Student: What chemical problem does this site pose for a binder?

Tutor: It mixes greasy leucine and isoleucine side chains with charged and polar groups, across helices and loops. A binder has to cover the former while leaving the latter with partners or access to water.

Student: The target is phosphoribosylglycinamide formyltransferase from Negativicutes, possibly just one domain of it: MTGEELALEIRKLLLIEGNISETQAAKLIGMSQQNFSQKLKSGTLRYSEVNKLLNALGYEITWNKTKSPNND

The starting binder is a nanobody: QVQLVESGGGSVQAGGSLRLSCAASGNTSNVHQMGWFRQGPGKEREGVASINTGLGRTYYTDSVKGRFTISQDNAKNTIYLQMNSLKPEDTAMYFCAGALVAFRDVNDQERYQYWGRGTQVTVSS

Here is the predicted structure of the unmutated complex.
Amino acid sequence: MTGEELALEIRKLLLIEGNISETQAAKLIGMSQQNFSQKLKSGTLRYSEVNKLLNALGYEITWNKTKSPNND
Amino acid sequence: QVQLVESGGGSVQAGGSLRLSCAASGNTSNVHQMGWFRQGPGKEREGVASINTGLGRTYYTDSVKGRFTISQDNAKNTIYLQMNSLKPEDTAMYFCAGALVAFRDVNDQERYQYWGRGTQVTVSS
């Protein structure tokens, strides 16, 4: 997932969870709106920033190990 | 780690009011949901009210709607439960709880990771 793709997914989640503005989203993670918008646009949000936003919206980030190739 | 301390419990006559407080300390910035639960004598613990600490959305069980109000003071990492028009049925140990992921329900106690020790509320007829 690229930073640009992540930004799109975040914007989708903000819409789905009640049309949450970027100003409100920035407030959820203790960031200025200008900084949040710039990081979102440039794809430079840190994992900790994304995780905090998602947890505040009711989402968890998880790791899924891929299966070994199945030759059966 | 998060610690939750309730206060404001006591005895009151039916029709009276009490205000409960729950002060949170420790790594509170990741607590995205807080709520009040209660357990009456011989009963299962049940949800009363909850709040999304970031968005400010509130949820109530039906039996307290219009009588109880949950609120927060984020500067003090504290939530409150204003309890008005108290009934003998509201007699219970009241617990504060905190969760690391927000949700839209009042009664899902398995989602709460942190719990206070409780404060007793007794409503006499």
């Amino acid at each position: 997932m690229t930073g640009e793709e992540l930004a799109l997914e975040i914007r989708k989640l903000l819409l789905i969870e009640g049309n949450i503005s970027e100003t409100q989203a920035a407030k959820l993670i203790g960031m200025s709106q200008q900084n949040f918008s710039q990081k979102l646009k440039s794809g430079t949000l840190r994992y900790s920033e994304v995780n905090k936003l998602l947890n505040a919206l009711g989402y968890e980030i998880t790791w899924n190990k891929t299966k070994s190739p199945n030759n059966d | 780690q998060v610690q939750l301390v309730e206060s404001g419990g006591g005895s009151v006559q039916a029709g009276g009011s009490l205000r409960l407080s729950c002060a949170a300390s420790g790594n509170t910035s990741n607590v995205h949901q807080m709520g009040w639960f209660r357990q009456g004598p011989g009963k299962e613990r049940e949800g009363v009210a909850s709040i999304n600490t970031g968005l400010g959305r509130t949820y109530y069980t039906d039996s307290v709607k219009g009588r109880f109000t949950i609120s927060q003071d984020n500067a003090k990492n504290t939530i409150y439960l204003q309890m008005n028009s108290l009934k003998p049925e509201d007699t219970a140990m009241y617990f504060c709880a905190g969760a690391l992921v927000a949700f839209r329900d009042v009664n899902d106690q398995e989602r709460y990771q942190y719990w206070g020790r409780g404060t007793q509320v007794t409503v006499s007829s």

Tutor: Numbering runs sequentially along each chain, without an antibody scheme. These structures and outcomes are computed, and no binding is measured. Each variant is compared with the parent, the best design so far.

Student: Does changing the binder's glycine 54 to valine weaken the interaction?

Tutor: Yes, it is predicted to. This CDR2 glycine only grazes target Leu28, and with valine the complex has no reliable placement. The loop may need glycine's small size or backbone freedom.

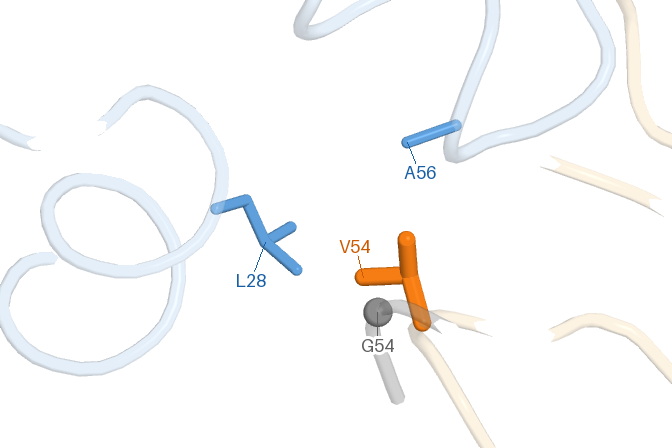
Glycine 54 to valine near target Leu28 and Ala56, with old side chains gray, new ones orange and target residues blue. The close-ups each come from a single predicted structure, whose polar contacts are dashed; some don't hold up in repeat predictions, and the text doesn't count them.

Student: What follows from serine 29 to threonine together with valine 101 to proline?

Tutor: Predicted binding becomes weaker. Ser29 in CDR1 skims target Lys52, while Val101 in CDR3 rests against target Asn55, Gly58 and Glu60. The variant's arrangement is uncertain. Proline could distort CDR3, but neither edit is isolated.

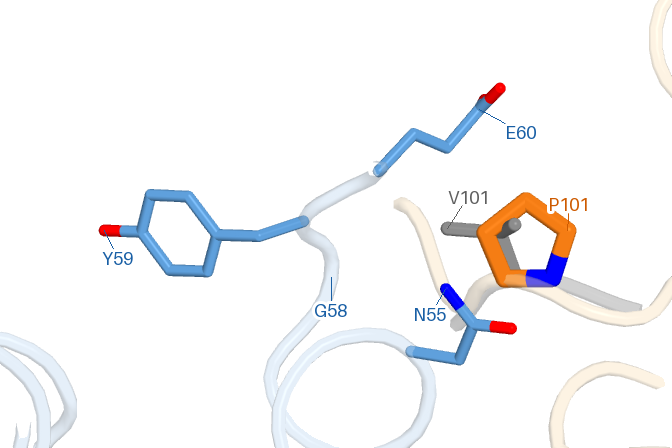
Valine 101 to proline, with target Asn55, Gly58, Tyr59 and Glu60.

Student: Are histidine 32 to tyrosine and asparagine 52 to histidine likely to make the binder stickier?

Tutor: Yes, the pair is predicted to be stickier. In CDR1, His32 lies against target Lys52, Asn55 and Ala56; Tyr32 keeps the last two and hydrogen-bonds to target Leu28's backbone. In CDR2, Asn52 hardly reaches target Ala56, whereas His52 hydrogen-bonds to its backbone. Binder Asn30 also settles against target Lys52. Both new side chains plausibly satisfy exposed backbone groups, though the credit cannot be divided. This becomes the parent.

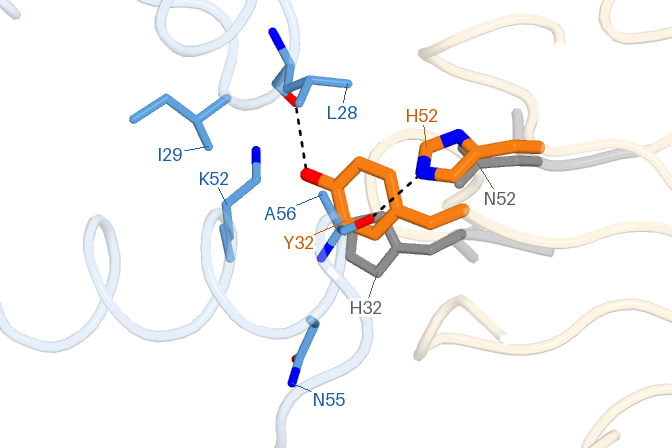
Histidine 32 to tyrosine and asparagine 52 to histidine, with target Leu28, Ile29, Lys52, Asn55 and Ala56.

Student: Would I regret ordering tyrosine 32 to arginine?

Tutor: Probably; predicted binding gets much worse. Tyrosine's backbone bond and packing give way to an unresolved complex. A flexible, positive side chain may sit poorly between target Leu28 and Lys52.

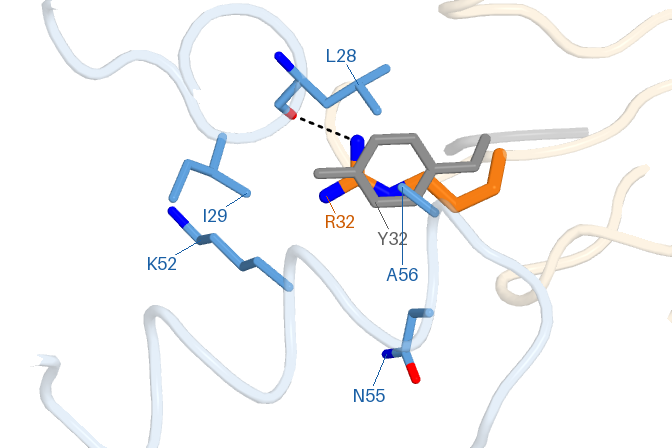
Tyrosine 32 to arginine, with target Leu28, Lys52, Asn55 and Ala56.

Student: I need something at least as good as the parent. Does tyrosine 32 to leucine clear that bar?

Tutor: No, it falls short in the prediction, with no dependable binding geometry. Leucine has neither the flat ring nor the hydroxyl, so greasiness alone seems insufficient.

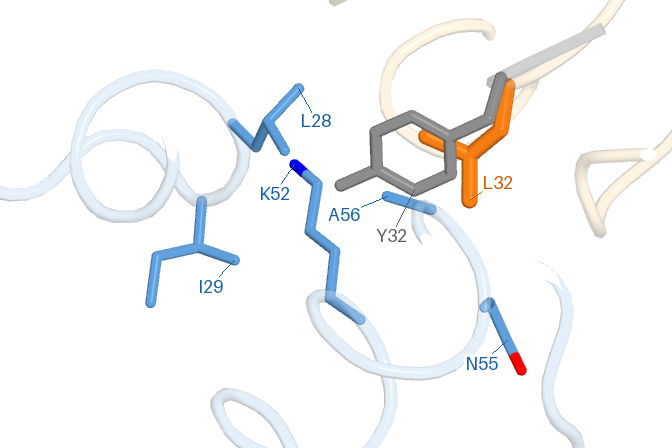
Tyrosine 32 to leucine, with target Leu28, Lys52, Asn55 and Ala56.

Student: With serine 29 to aspartate, is binding tightened or loosened?

Tutor: Seemingly neither, as modelled. An acid might pair with target Lys52, but aspartate only brushes it, as serine does. The parent stays.

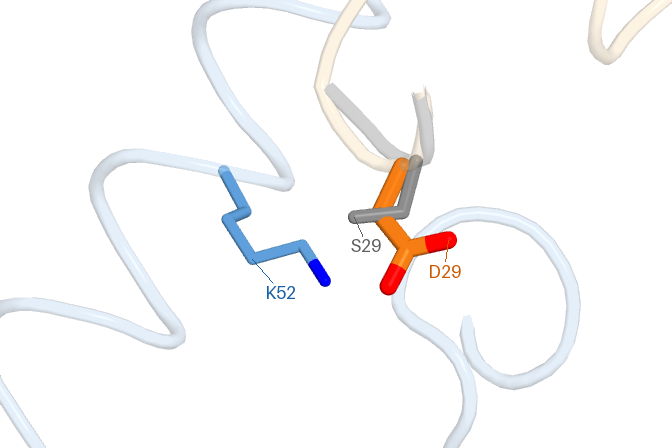
Serine 29 to aspartate, with target Lys52.

Student: Does leucine 55 to proline weaken the interaction?

Tutor: Yes, the predicted loss is large. The binder's Leu55, in CDR2, nestles against target Ile20, Gln24 and Leu28. With proline, no trustworthy arrangement emerges. It probably sacrifices that coverage and may also strain the loop.

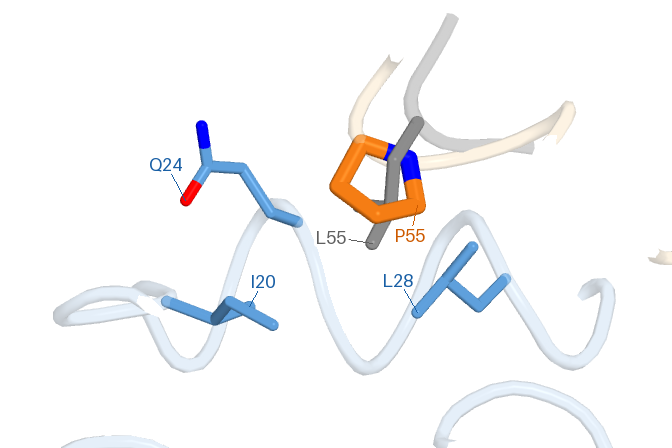
Leucine 55 to proline, with target Ile20, Gln24 and Leu28.

Student: What consequence does leucine 55 to alanine have?

Tutor: Computed binding becomes much weaker, and the placement is again uncertain. Alanine is gentle on a backbone, which suggests that leucine's reach onto the greasy patch matters in itself.

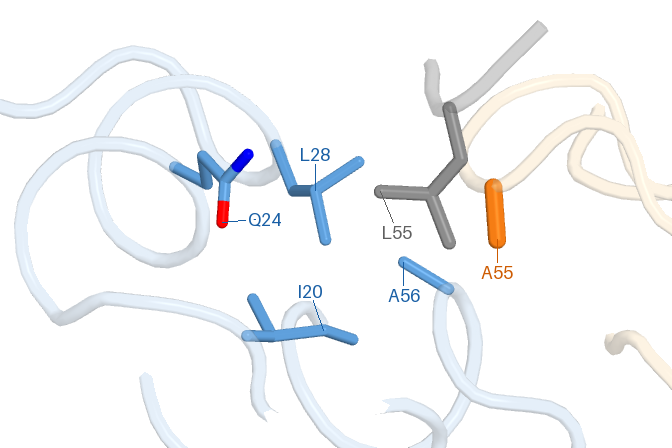
Leucine 55 to alanine, with target Ile20, Gln24, Leu28 and Ala56.

Student: Is tyrosine 32 to tryptophan, with leucine 55 to valine, likely to be stickier?

Tutor: No, it is predicted to be less sticky. Trp32 lies against target Leu28, Lys52, Asn55 and Ala56 but lacks tyrosine's backbone bond. The shorter Val55 retains only a glancing contact with target Leu28. Binder Asn30 also leaves target Lys52, and binder Arg57 loses its hydrogen bond to target Glu17's backbone. Either edit could be responsible.

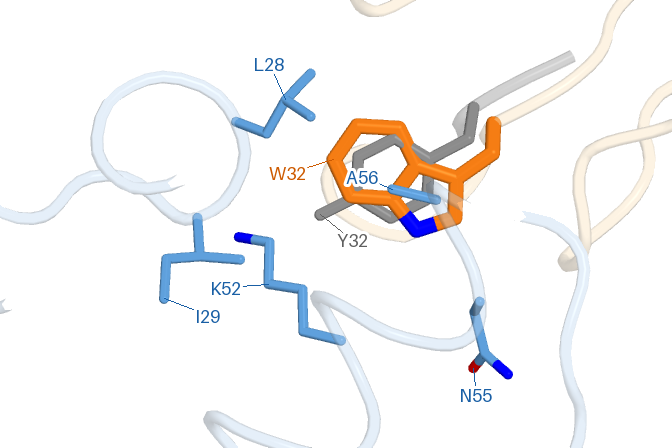
Tyrosine 32 to tryptophan, with target Leu28, Lys52, Asn55 and Ala56.

Student: Is arginine 57 to tryptophan an order I'd regret?

Tutor: Not really; predicted binding is about the same. This CDR2 position trades its bond to target Glu17's backbone for packing against target Ile20. Binder Arg104 takes up a bond to that backbone, while binder Leu55 loses Ile20. The exchanges seem to cancel, and the parent stays.

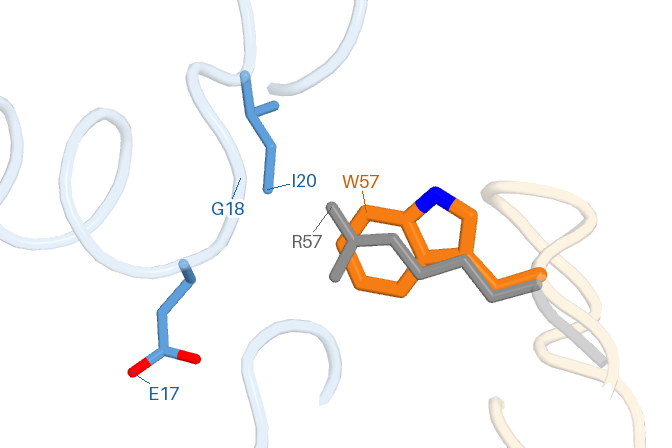
Arginine 57 to tryptophan, with target Glu17, Gly18 and Ile20.

Student: Does valine 101 to asparagine at least match the parent?

Tutor: No, it is predicted to fall short. Asparagine still lies against target Asn55 and hydrogen-bonds to it and to target Tyr59's backbone, but gives up valine's packing on Gly58 and Glu60. Binder Tyr32 also loses target Asn55, and binder Asn30 loses target Lys52. The new bonds may not repay the lost packing and the cost of shedding water.

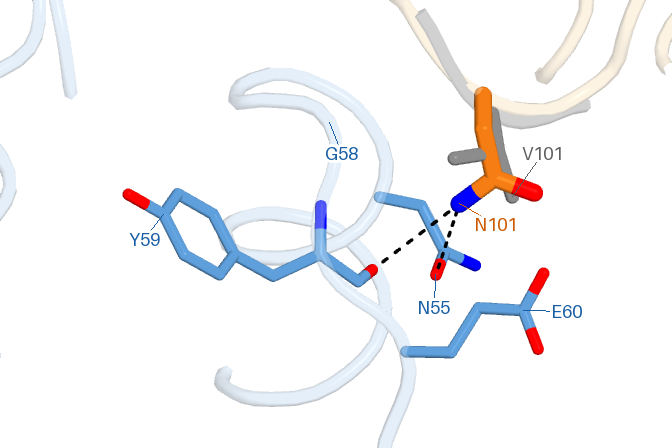
Valine 101 to asparagine, with target Asn55, Gly58, Tyr59 and Glu60.

Student: Does alanine 102 to leucine tighten or loosen binding?

Tutor: It loosens it greatly, by the look of the prediction. Ala102 in CDR3 makes a backbone-to-backbone hydrogen bond with target Asn55, and the leucine variant has no convincing fit. Such a close approach may leave no room for bulk.

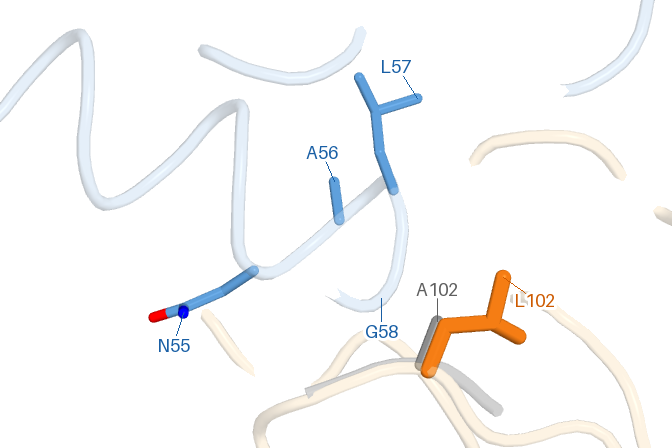
Alanine 102 to leucine, with target Asn55, Ala56, Leu57 and Gly58.

Student: Do tyrosine 32 to glutamine and arginine 57 to asparagine weaken the interaction?

Tutor: Yes, in the model they do. The edits replace both residues that bond to the backbones of target Leu28 and Glu17, and the docking becomes uncertain. The shorter amides may not reach, though their effects cannot be separated.

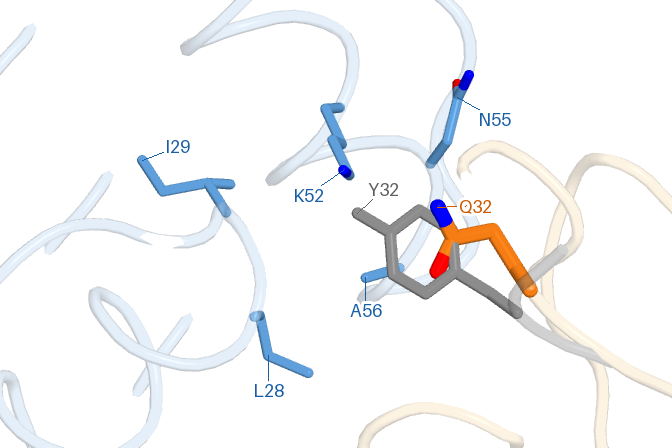
Tyrosine 32 to glutamine, with target Leu28, Lys52, Asn55 and Ala56.

Student: What does leucine 100 to lysine do to binding?

Tutor: Predicted binding becomes stronger. Either side chain at this CDR3 position only skims target Asn55. Binder Tyr32 gains packing against target Leu28, while binder Asn30 loses target Lys52. The effect may be indirect, since these contacts hardly explain it. Lys100 joins the parent.

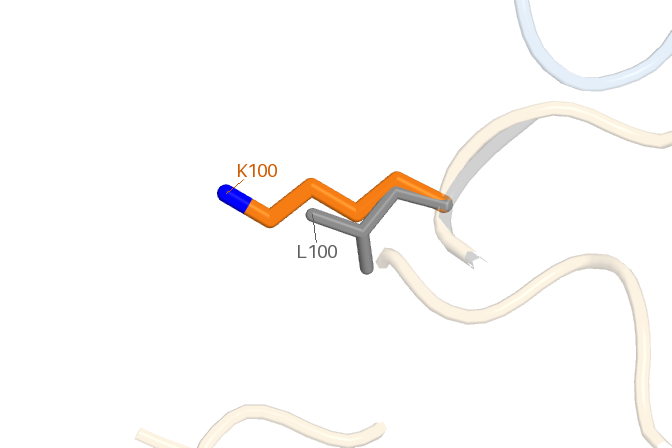
Leucine 100 to lysine, with no target residue close enough to draw.

Student: Is phenylalanine 103 to serine likely to make the binder stickier?

Tutor: Yes, it is expected to. Neither residue makes lasting contact with the target, so the contacts offer no explanation. Perhaps serine lets CDR3 settle more favorably. This edit is carried forward too.

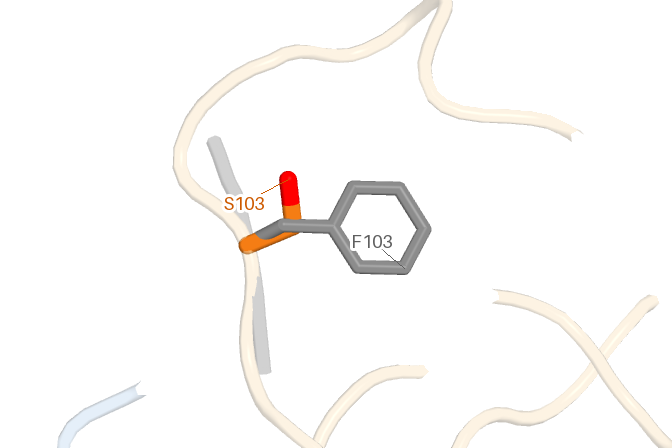
Phenylalanine 103 to serine, with no target residue close enough to draw.

Student: On this parent, would I regret serine 29 to aspartate?

Tutor: Not really; computed binding is essentially unchanged. Once again both side chains merely graze target Lys52, with no salt bridge. Serine stays.

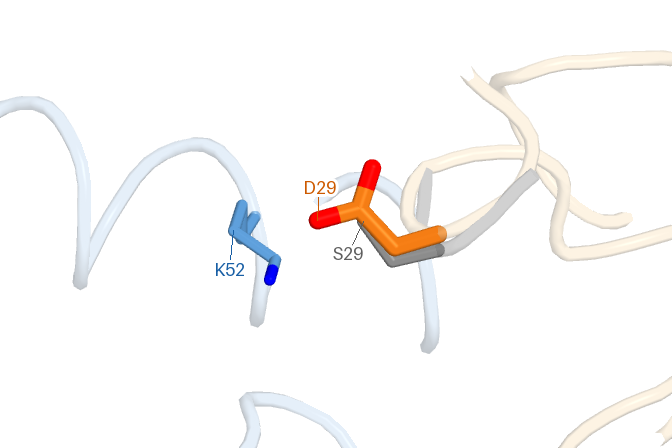
Serine 29 to aspartate, with target Lys52.

Student: Does leucine 55 to lysine clear the bar set by the parent?

Tutor: No, it falls far short in the prediction. Leucine here presses against target Gln24 and Leu28; lysine only brushes target Glu17, Ile20 and Leu28, and binder Arg57 loses its bond to Glu17's backbone. Length apparently cannot replace a branched, uncharged side chain.

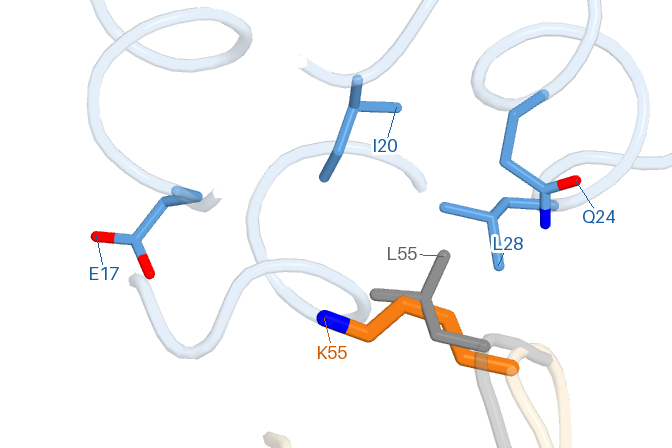
Leucine 55 to lysine, with target Glu17, Ile20, Gln24 and Leu28.

Student: Which design is best overall?

Tutor: The one carrying Tyr32, His52, Lys100 and Ser103: QVQLVESGGGSVQAGGSLRLSCAASGNTSNVYQMGWFRQGPGKEREGVASIHTGLGRTYYTDSVKGRFTISQDNAKNTIYLQMNSLKPEDTAMYFCAGAKVASRDVNDQERYQYWGRGTQVTVSS

It is predicted to bind far better than the starting nanobody, with a confidently modelled interface.

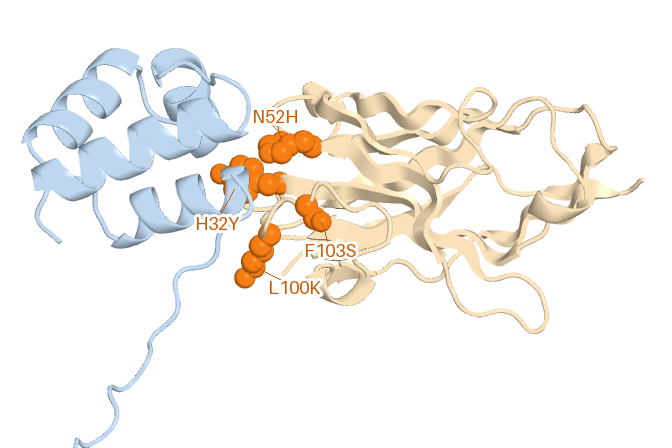
The final complex, with the target pale blue, the binder pale orange and side chains that differ from the start as orange spheres.

Student: So what does this target want from a binder?

Tutor: The predictions favor snug packing combined with hydrogen bonds to the target's backbone. Binder Tyr32 does both, bonding to target Leu28 and lying against Lys52, Asn55 and Ala56. Binder His52 bonds to target Ala56's backbone. Binder Leu55 supplies a branched, greasy side chain against target Gln24 and Leu28, and its neighbor Gly54 bonds to Gln24 through its own backbone.

In CDR3, they favor compact, nonpolar Val101 against target Asn55, Gly58 and Glu60, and small Ala102 for the backbone bond to Asn55. Binder Arg57 and Arg104 both bond to target Glu17's backbone, and Arg104 adds a salt bridge to it. Polar residues are favored at binder positions 100 and 103, for unclear reasons, while position 29 tolerates aspartate and position 57 tryptophan.

They disfavor bulk at binder positions 54 and 102, losing the tyrosine at 32, shortening or charging Leu55, and trading Val101's packing for extra hydrogen bonds.